A helical minibinder against a Lentisphaerota phosphatase

The binder covers a patch of helices and loops on a phosphatase from Lentisphaerota. Leucine, phenylalanine and proline give this surface a nonpolar character, while histidine, arginine and lysine supply polar groups and positive charge. The binder has 63 residues and lays two helices against it. Every structure and effect described here is computed, and none has been confirmed by experiment.

Target sequence: MKKLQIKSLIFDMDGTITVPSINFDRIRNELGILSGDIVEVIASWPQKKAATAWALIEKYEKDVLSLTKFQDGAQESLMKFKAHGIRLGLLTRNSRKSADAVLALLNVPFDIVLTREFPFIKPHPGPVLHMLREWKLRPAEALVIGDYIHDIESGKAAGAYSCFFENPGARSYSDHADYSVKSFRELEKIVLP

Starting binder sequence: QKLSTEEWMEMLDKLMDKFMKEYKERKKKSKNGNSSSGDKKKEMKKLSKEFDKDYRELLKEYQ

Here is the predicted structure of the unmutated complex.
């Protein structure tokens, strides 16, 4: 079994670090968004309408914070990665406020946290490249992990390895990624000796 | 011709700095003016596309 020489891991938050909790169908109904990516649709709206929409999404992010559940073994595995000198990055389309609150519950220090306020958003490679620049790491030394196609595309566009995190009952993007895992334990087998 | 790791890091650093400088300039200008949401999005999309093109060329020379 070939081991990657990974020096950094870049995680999506929802559905990867946490068990999925945000009801996007409800958000769509309240905003009148029938199709398309919620972020892209809101970005196309007039500024005032978009601001109201973002305030609603932020409220949902806050409301579900108390229901946050982490993937089994996430804290333990992340601490193991740090103990092996691996850089941890978080790349989320959630707000900074939401990401900080979730990470405080997780109690694992991430080296870099990029949120929806960052100039680049997934699937653009910019967020991954920002982290690699800060860490002075090559693309092939990074693994981007997420549960949605935009995570995989962001990693591939940067020249990094990609890993699909499978959740029960969710759409599979495993055919698009270099690796697929169903748990943090499986991720350890790809990353650690 | 392949770039060395040091050459690649230097070029990536310059590309990211250029983008971030232009992004901050355009965001400051937009905040001070009455630009429409559509105009702001179009300008940011052009900046993002220029970055992506430049990075793809850099990546080809490194790999």
């Amino acid at each position: 079994m070939k081991k990657l020489q990974i020096k950094s891991l870049i995680f999506d938050m929802d559905g990867t670090i946490t068990v999925p909790s945000i009801n996007f169908d409800r958000i769509r109904n309240e905003l009148g968004i029938l199709s398309g990516d919620i972020v892209e649709v809101i970005a196309s709206w007039p500024q005032k309408k978009a601001a109201t929409a973002w305030a609603l999404i932020e409220k949902y992010e806050k409301d579900v914070l108390s229901l946050t559940k982490f993937q089994d073994g996430a804290q333990e595995s992340l601490m193991k990665f740090k103990a092996h000198g691996i850089r941890l990055g978080l790349l989320t389309r959630n707000s900074r406020k939401s990401a900080d609150a979730v990470l405080a519950l997780l109690n694992v220090p991430f080296d870099i946290v990029l949120t929806r306020e960052f100039p680049f958003i997934k699937p653009h490679p910019g967020p991954v490249l920002h982290m690699l620049r800060e860490w002075k790491l090559r693309p092939a030394e990074a693994l981007v992990i997420g549960d949605y196609i935009h995570d995989i595309e962001s990693g591939k566009a940067a020249g990094a390895y990609s890993c699909f995190f499978e959740n029960p009952g969710a759409r599979s993007y495993s055919d698009h990624a270099d690796y697929s895992v169903k748990s943090f334990r499986e991720l350890e087998k790809i990353v650690l000796p | 011709q392949k770039l060395s790791t040091e050459e690649w890091m230097e070029m990536l650093d310059k590309l990211m700095d250029k983008f971030m400088k232009e992004y901050k300039e355009r965001k400051k200008k937009s905040k001070n003016g009455n630009s429409s949401s559509g105009d702001k999005k179009k300008e940011m999309k052009k900046l993002s596309k220029e970055f992506d093109k430049d990075y793809r060329e850099l990546l080809k020379e490194y790999q």

Each variant is made from the best design so far and compared with it. All substitutions are in the binder.

The first variant carries D52V, in the second helix, where the aspartate only grazes target H124 and P125. In the modelled complex, it binds more favorably than the starting design. Valine rests against both target residues, probably because a small nonpolar side chain suits their rings better than a carboxylate does. D52V is kept.

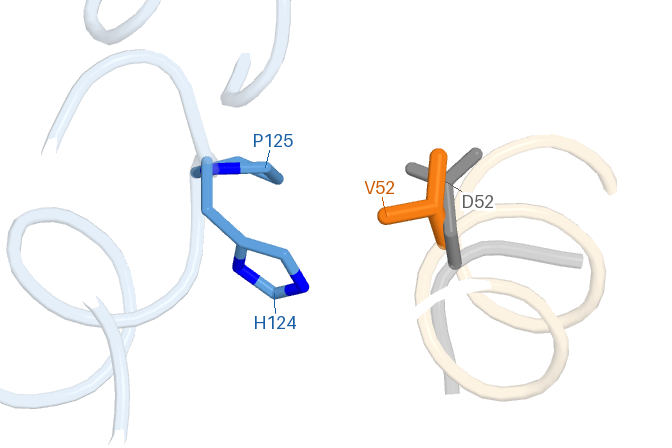
D52V beside target H124 and P125, with the old side chain in gray, the new one in orange and target residues in blue. Throughout, dashed lines are the polar contacts of just the one model drawn; some don't hold up in repeat predictions, and the text doesn't count them.

The next variant pairs L12E with K40Y. L12, in the first helix, lies against target L129 and R133, while K40, in the second, has no lasting contact. For this binder, the pair is predicted to hinder binding severely and is dropped. No reliable bound arrangement emerges. Burying a charge beside target L129 is a plausible cause, although K40Y may contribute.

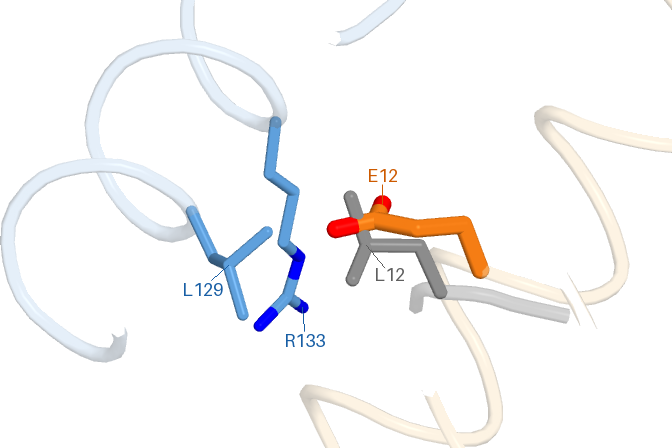
L12E with target L129 and R133.

D13Y and Y55F alter one residue in each helix. D13 forms a salt bridge with target R133, and Y55 contacts target L129 and A158 while hydrogen bonding to the A158 backbone. The predicted affinity declines sharply, and neither substitution is kept. The binder cannot be placed with confidence, so the lost salt bridge, the missing hydroxyl and the added bulk at position 13 all remain possible causes.

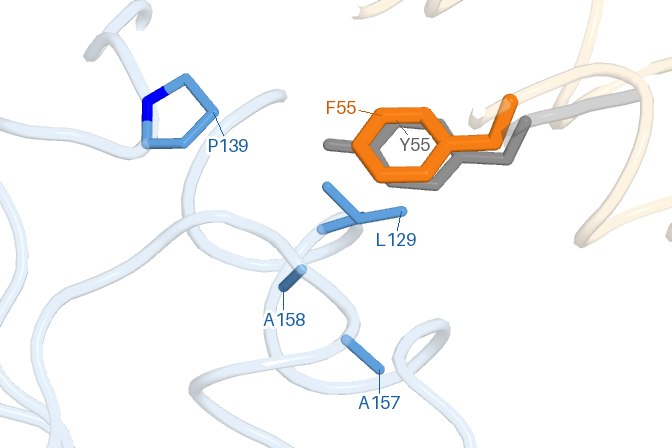
Y55F with target L129, P139, A157 and A158.

L12Y and F51H replace the leucine touching target L129 and R133 and a second-helix phenylalanine touching target F120, H124 and L129. In the prediction, this variant looks like a long step backward, and it is set aside. The binding geometry becomes uncertain. Tyrosine may crowd the site, or histidine may be too polar for it.

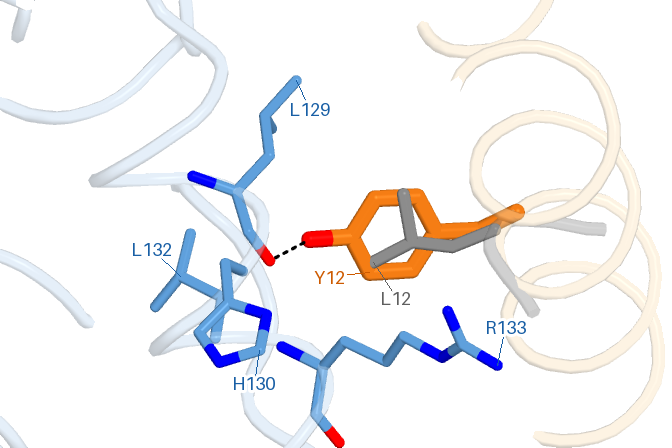
L12Y with target L129, H130, L132 and R133.

L12G removes that same leucine side chain from target L129 and R133, while K40E reverses a charge with no steady partner. So altered, the binder is expected to bind less readily, and the pair is discarded. Glycine only brushes target R133, and E40 remains unengaged. Binder W8 now reaches target L129, apparently without making up for the missing leucine.

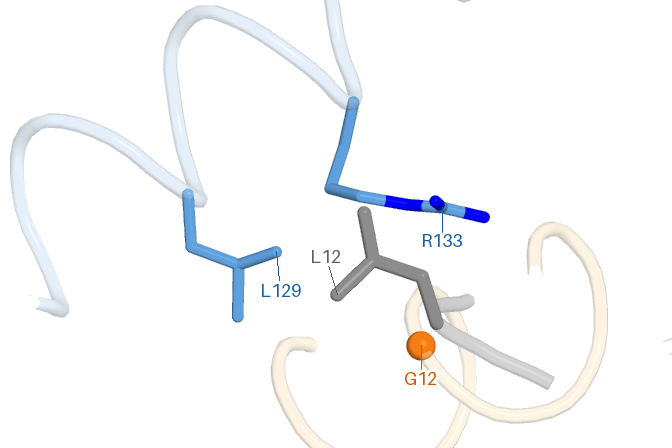
L12G with target L129 and R133.

M9L and D13E both fall in the first helix, where M9 lies against target K136 and L137 and D13 pairs with target R133. When they are introduced, computed binding is essentially unchanged, and they are not retained. L9 touches only target K136, E13 meets R133 without a salt bridge, and binder Y62 leaves target P139. The lost contacts seem to be dispensable in this setting.

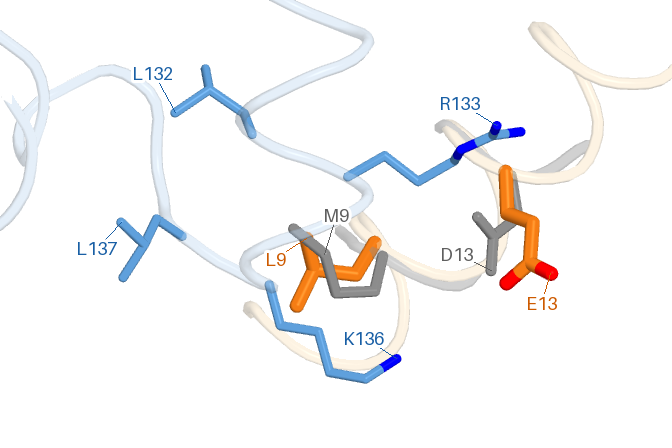
M9L and D13E with target L132, R133, K136 and L137.

S48N and Y55T change the second helix. S48 hydrogen bonds to target H124, and Y55 covers target L129 and A158, bonding to the latter's backbone. In the modelled complex, the variant binds about as favorably as the best design so far, which stays in place. N48 leans on target H124 and T55 on L129, without the hydrogen bonds. New packing may compensate, as binder W8, L12 and F51 reach target L129, L132 and G126, respectively.

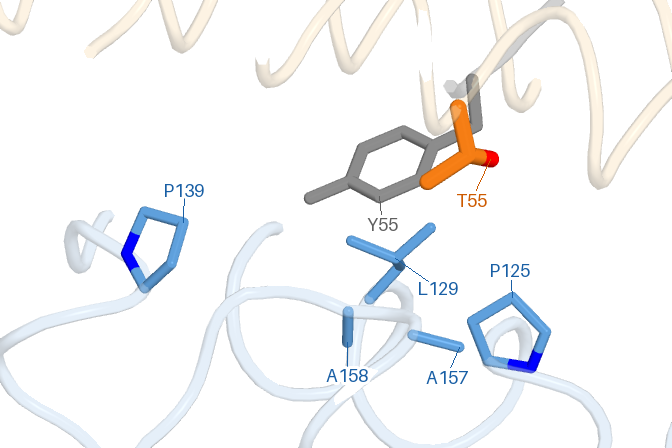
Y55T with target P125, L129, P139, A157 and A158.

M20F and Y23H sit in the first helix. At this stage M20 has no persistent contact, and Y23 rests on target P119. For this binder, the pair is predicted to help binding, and both are carried forward. F20 spreads across target F118, P119 and F120, H23 keeps the proline contact, and binder F19 gains one. An aromatic side chain plausibly suits this ring-rich loop, although its effect cannot be separated from that of Y23H.

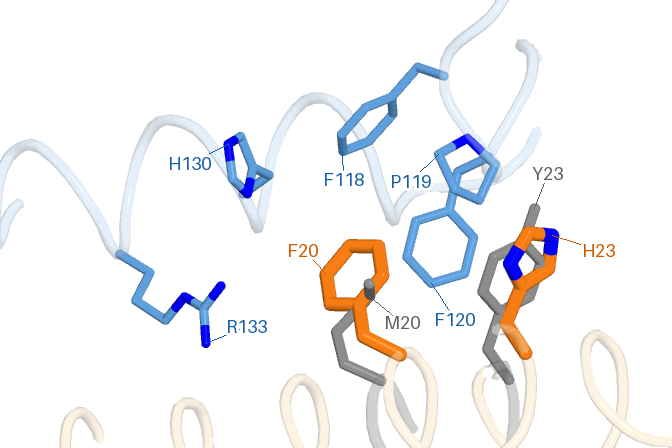
M20F and Y23H with target F118, P119, F120, H130 and R133.

S48N now appears with F51S, replacing the serine bonded to target H124 and the ring set against target F120, H124 and L129. The computed affinity falls steeply, and the variant is dropped. N48 still touches H124, but S51 holds nothing, and binder F19 moves from target P119 to H124 and G126. Since S48N is tolerated alongside Y55T, losing the phenylalanine is the likelier cause.

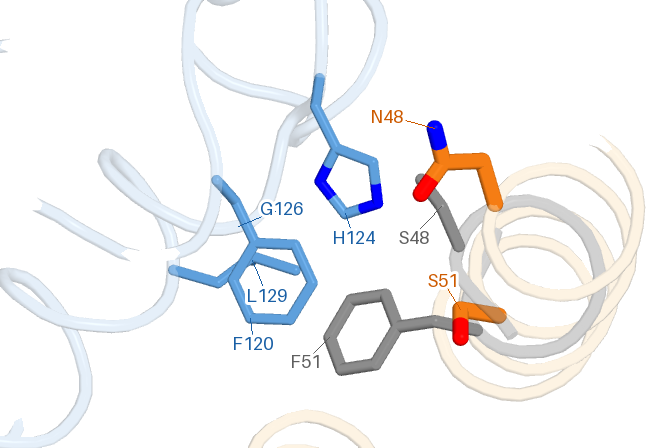
F51S and S48N with target F120, H124, G126 and L129.

Y55D alone replaces the tyrosine that meets target L129 and A158. As modelled, it looks like a major setback and is not kept. D55 makes no stable contact, and the binder shifts, gaining contacts with target H124, G126 and L132 while losing others with A43, P119 and R133. Given the earlier tolerance of threonine, a charge in this nonpolar site is a likelier problem than the missing ring.

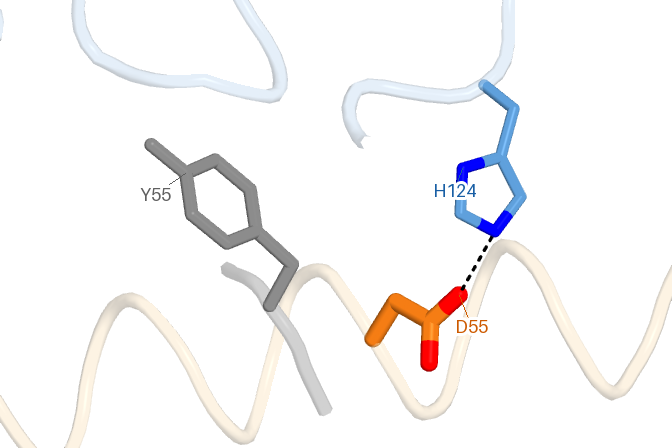
Y55D with target H124, the old binder superimposed on the new pose.

T5D and M16L alter the first helix, where T5 touches target R138 and M16 touches target L129, H130 and R133. With these substitutions, the binder is predicted to bind more readily, and both are kept. D5 adds a salt bridge to target R138, L16 settles against F120 and R133, and binder W8 and M9 gain contacts with target R138 and R133, respectively. Charge pairing, repacking or both could explain the gain.

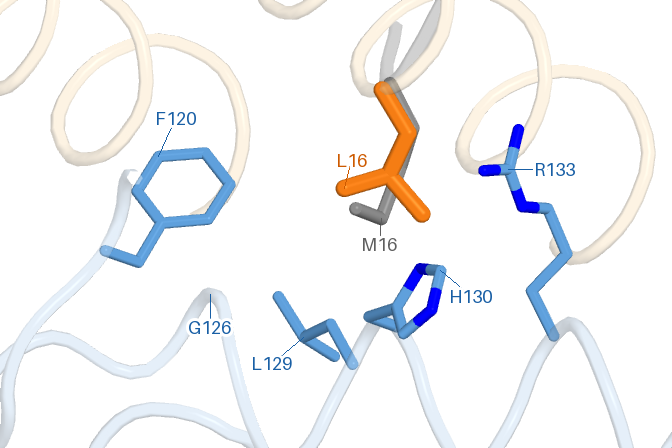
M16L with target F120, G126, L129, H130 and R133.

S48A removes the hydroxyl from a serine that bonds to target H124 through both side chain and backbone. When it is introduced, predicted binding is left much the same, and serine stays. Alanine preserves the backbone hydrogen bond, which suggests that the hydroxyl adds little.

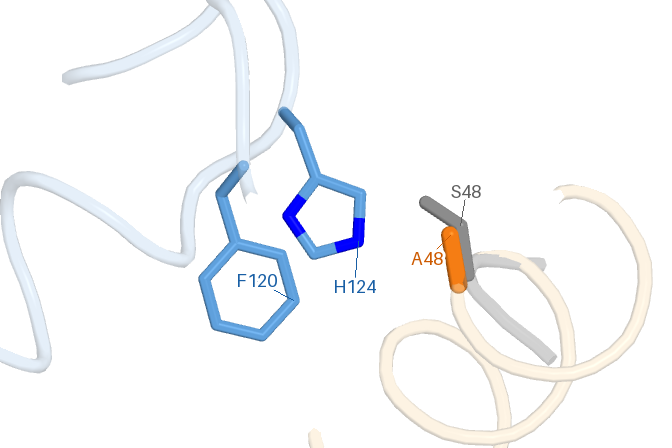
S48A with target F120 and H124.

F19S replaces a first-helix ring lying on target P119 and F120. In the computed complex, this variant binds far less favorably than the best design so far and is discarded. Serine touches only F120. Binder S48 also loses its hydrogen bonds to target H124, and binder W8 leaves target R138, so the ring may help seat both helices.

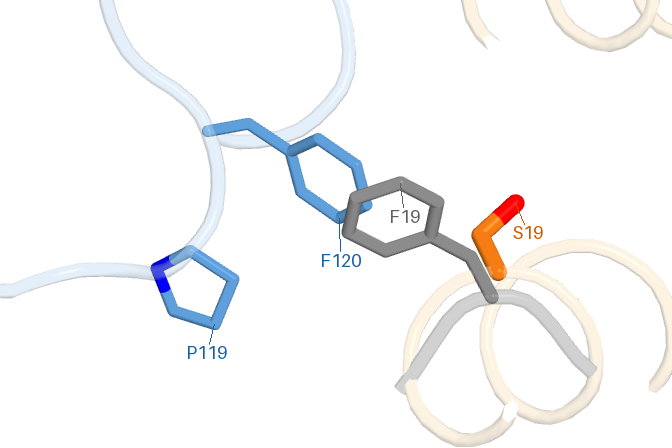
F19S with target P119 and F120.

Q1G changes the binder's amino terminus, a loop position with no regular target contact. For this binder, the substitution is predicted to be neutral and is not adopted. Glycine makes no contact either, consistent with a position outside the interface.

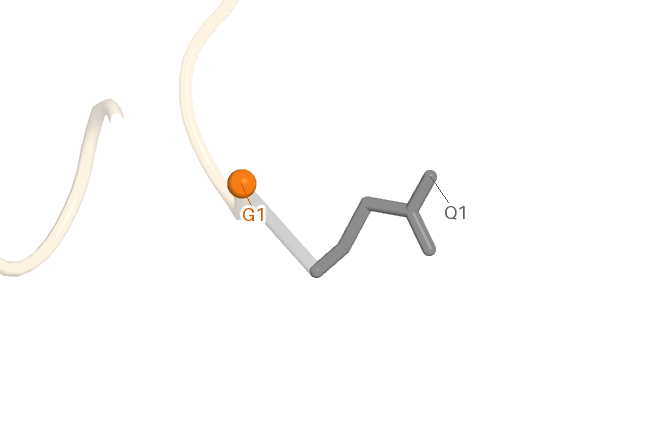
Q1G, with the old binder superimposed on the new pose and no target residue near enough to draw.

D5R and W8L replace the aspartate paired with target R138 and the nearby tryptophan resting on target R138 and P139. The predicted affinity declines greatly, and neither is kept. R5 finds a salt bridge to target E141 and a hydrogen bond to the K136 backbone, but lies close to the target's positive K7 and R138. L8 touches only R138, which binder Y62 also reaches. Repulsion and the loss of the broad tryptophan ring may both outweigh the new contacts.

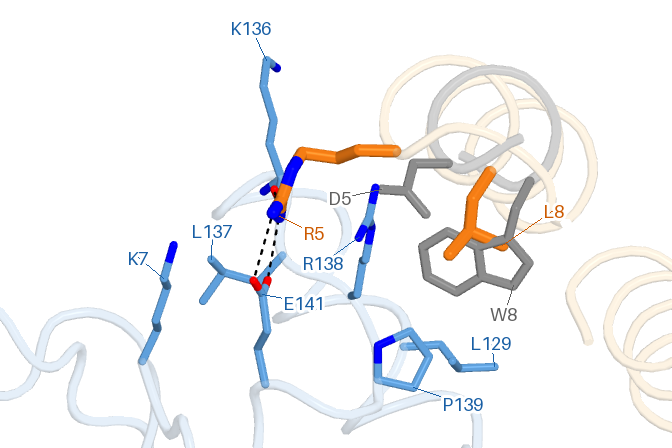
D5R and W8L with target K7, L129, K136, L137, R138, P139 and E141.

D13S removes a salt-bridge partner of target R133, while S37K lengthens a second-helix residue that scarcely reaches target Q47. In the prediction, the variant looks like an even trade and is not carried forward. S13 still touches R133, and K37 lies against Q47. Either the salt bridge matters little, as the D13E variant also suggests, or the new contact offsets its loss.

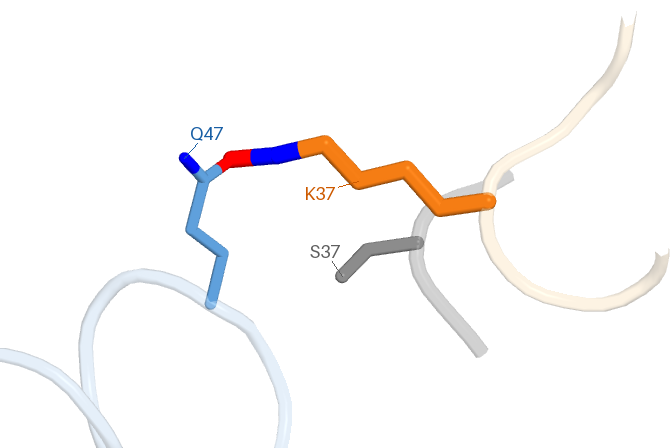
S37K with target Q47.

E10D and K28E change first-helix residues that have no sustained contact with the target. Carrying both, the binder is expected to bind about as before, and neither is retained. The new side chains also stay clear of the target, which probably explains the lack of effect.

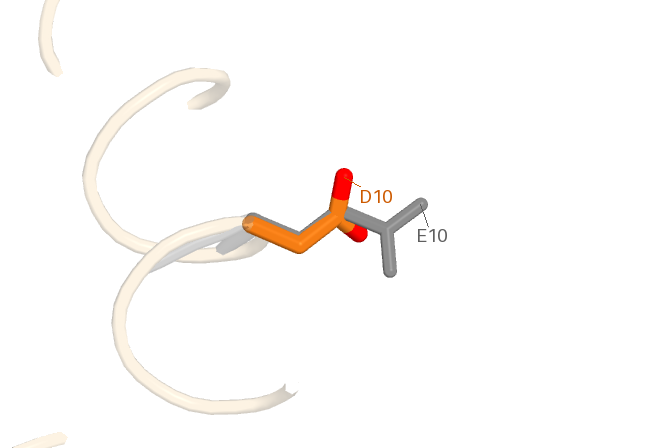
E10D, with no target residue near enough to draw.

The best design overall carries T5D, M16L, M20F, Y23H and D52V. It is predicted to bind far more favorably than the starting design, and its interface is modelled with confidence.

Final binder sequence: QKLSDEEWMEMLDKLLDKFFKEHKERKKKSKNGNSSSGDKKKEMKKLSKEFVKDYRELLKEYQ

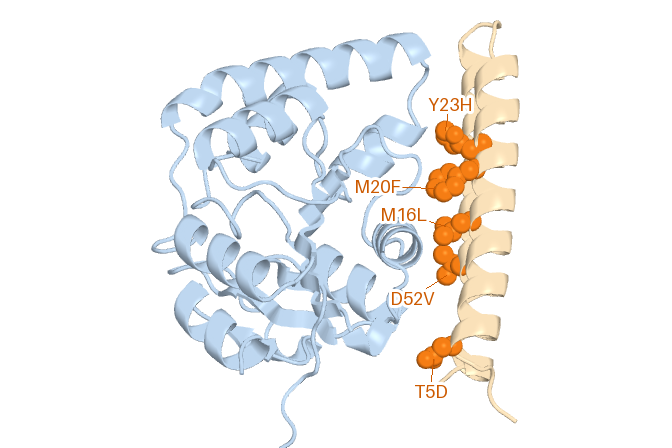
The whole final complex, with the target in pale blue, the binder in pale orange and side chains that differ from the start as orange spheres.

Against this target, the predictions favor a nonpolar face shared between the two helices. Binder L12 and L16 supply aliphatic packing at target L129, F120 and R133. Binder F19, F20 and F51 set aromatic rings against the target loop from F118 to H124, and a small nonpolar residue at binder position 52 fits target H124 and P125. Binder position 55 appears to need an uncharged side chain that reaches target L129. Near target R138 and P139, the favored arrangement is an acid at binder position 5 with tryptophan at 8. Many of these preferences are inferred from paired substitutions, whereas those at 19, 52 and 55 have support from single ones.

The predictions tolerate losing the binder's S48 hydroxyl and, in some variants, its D13 salt bridge. They disfavor designs with small or polar replacements for binder F19 or F51, a charge, a bulky ring or glycine at 12, a carboxylate at 52 or 55, or a positive charge facing target R138.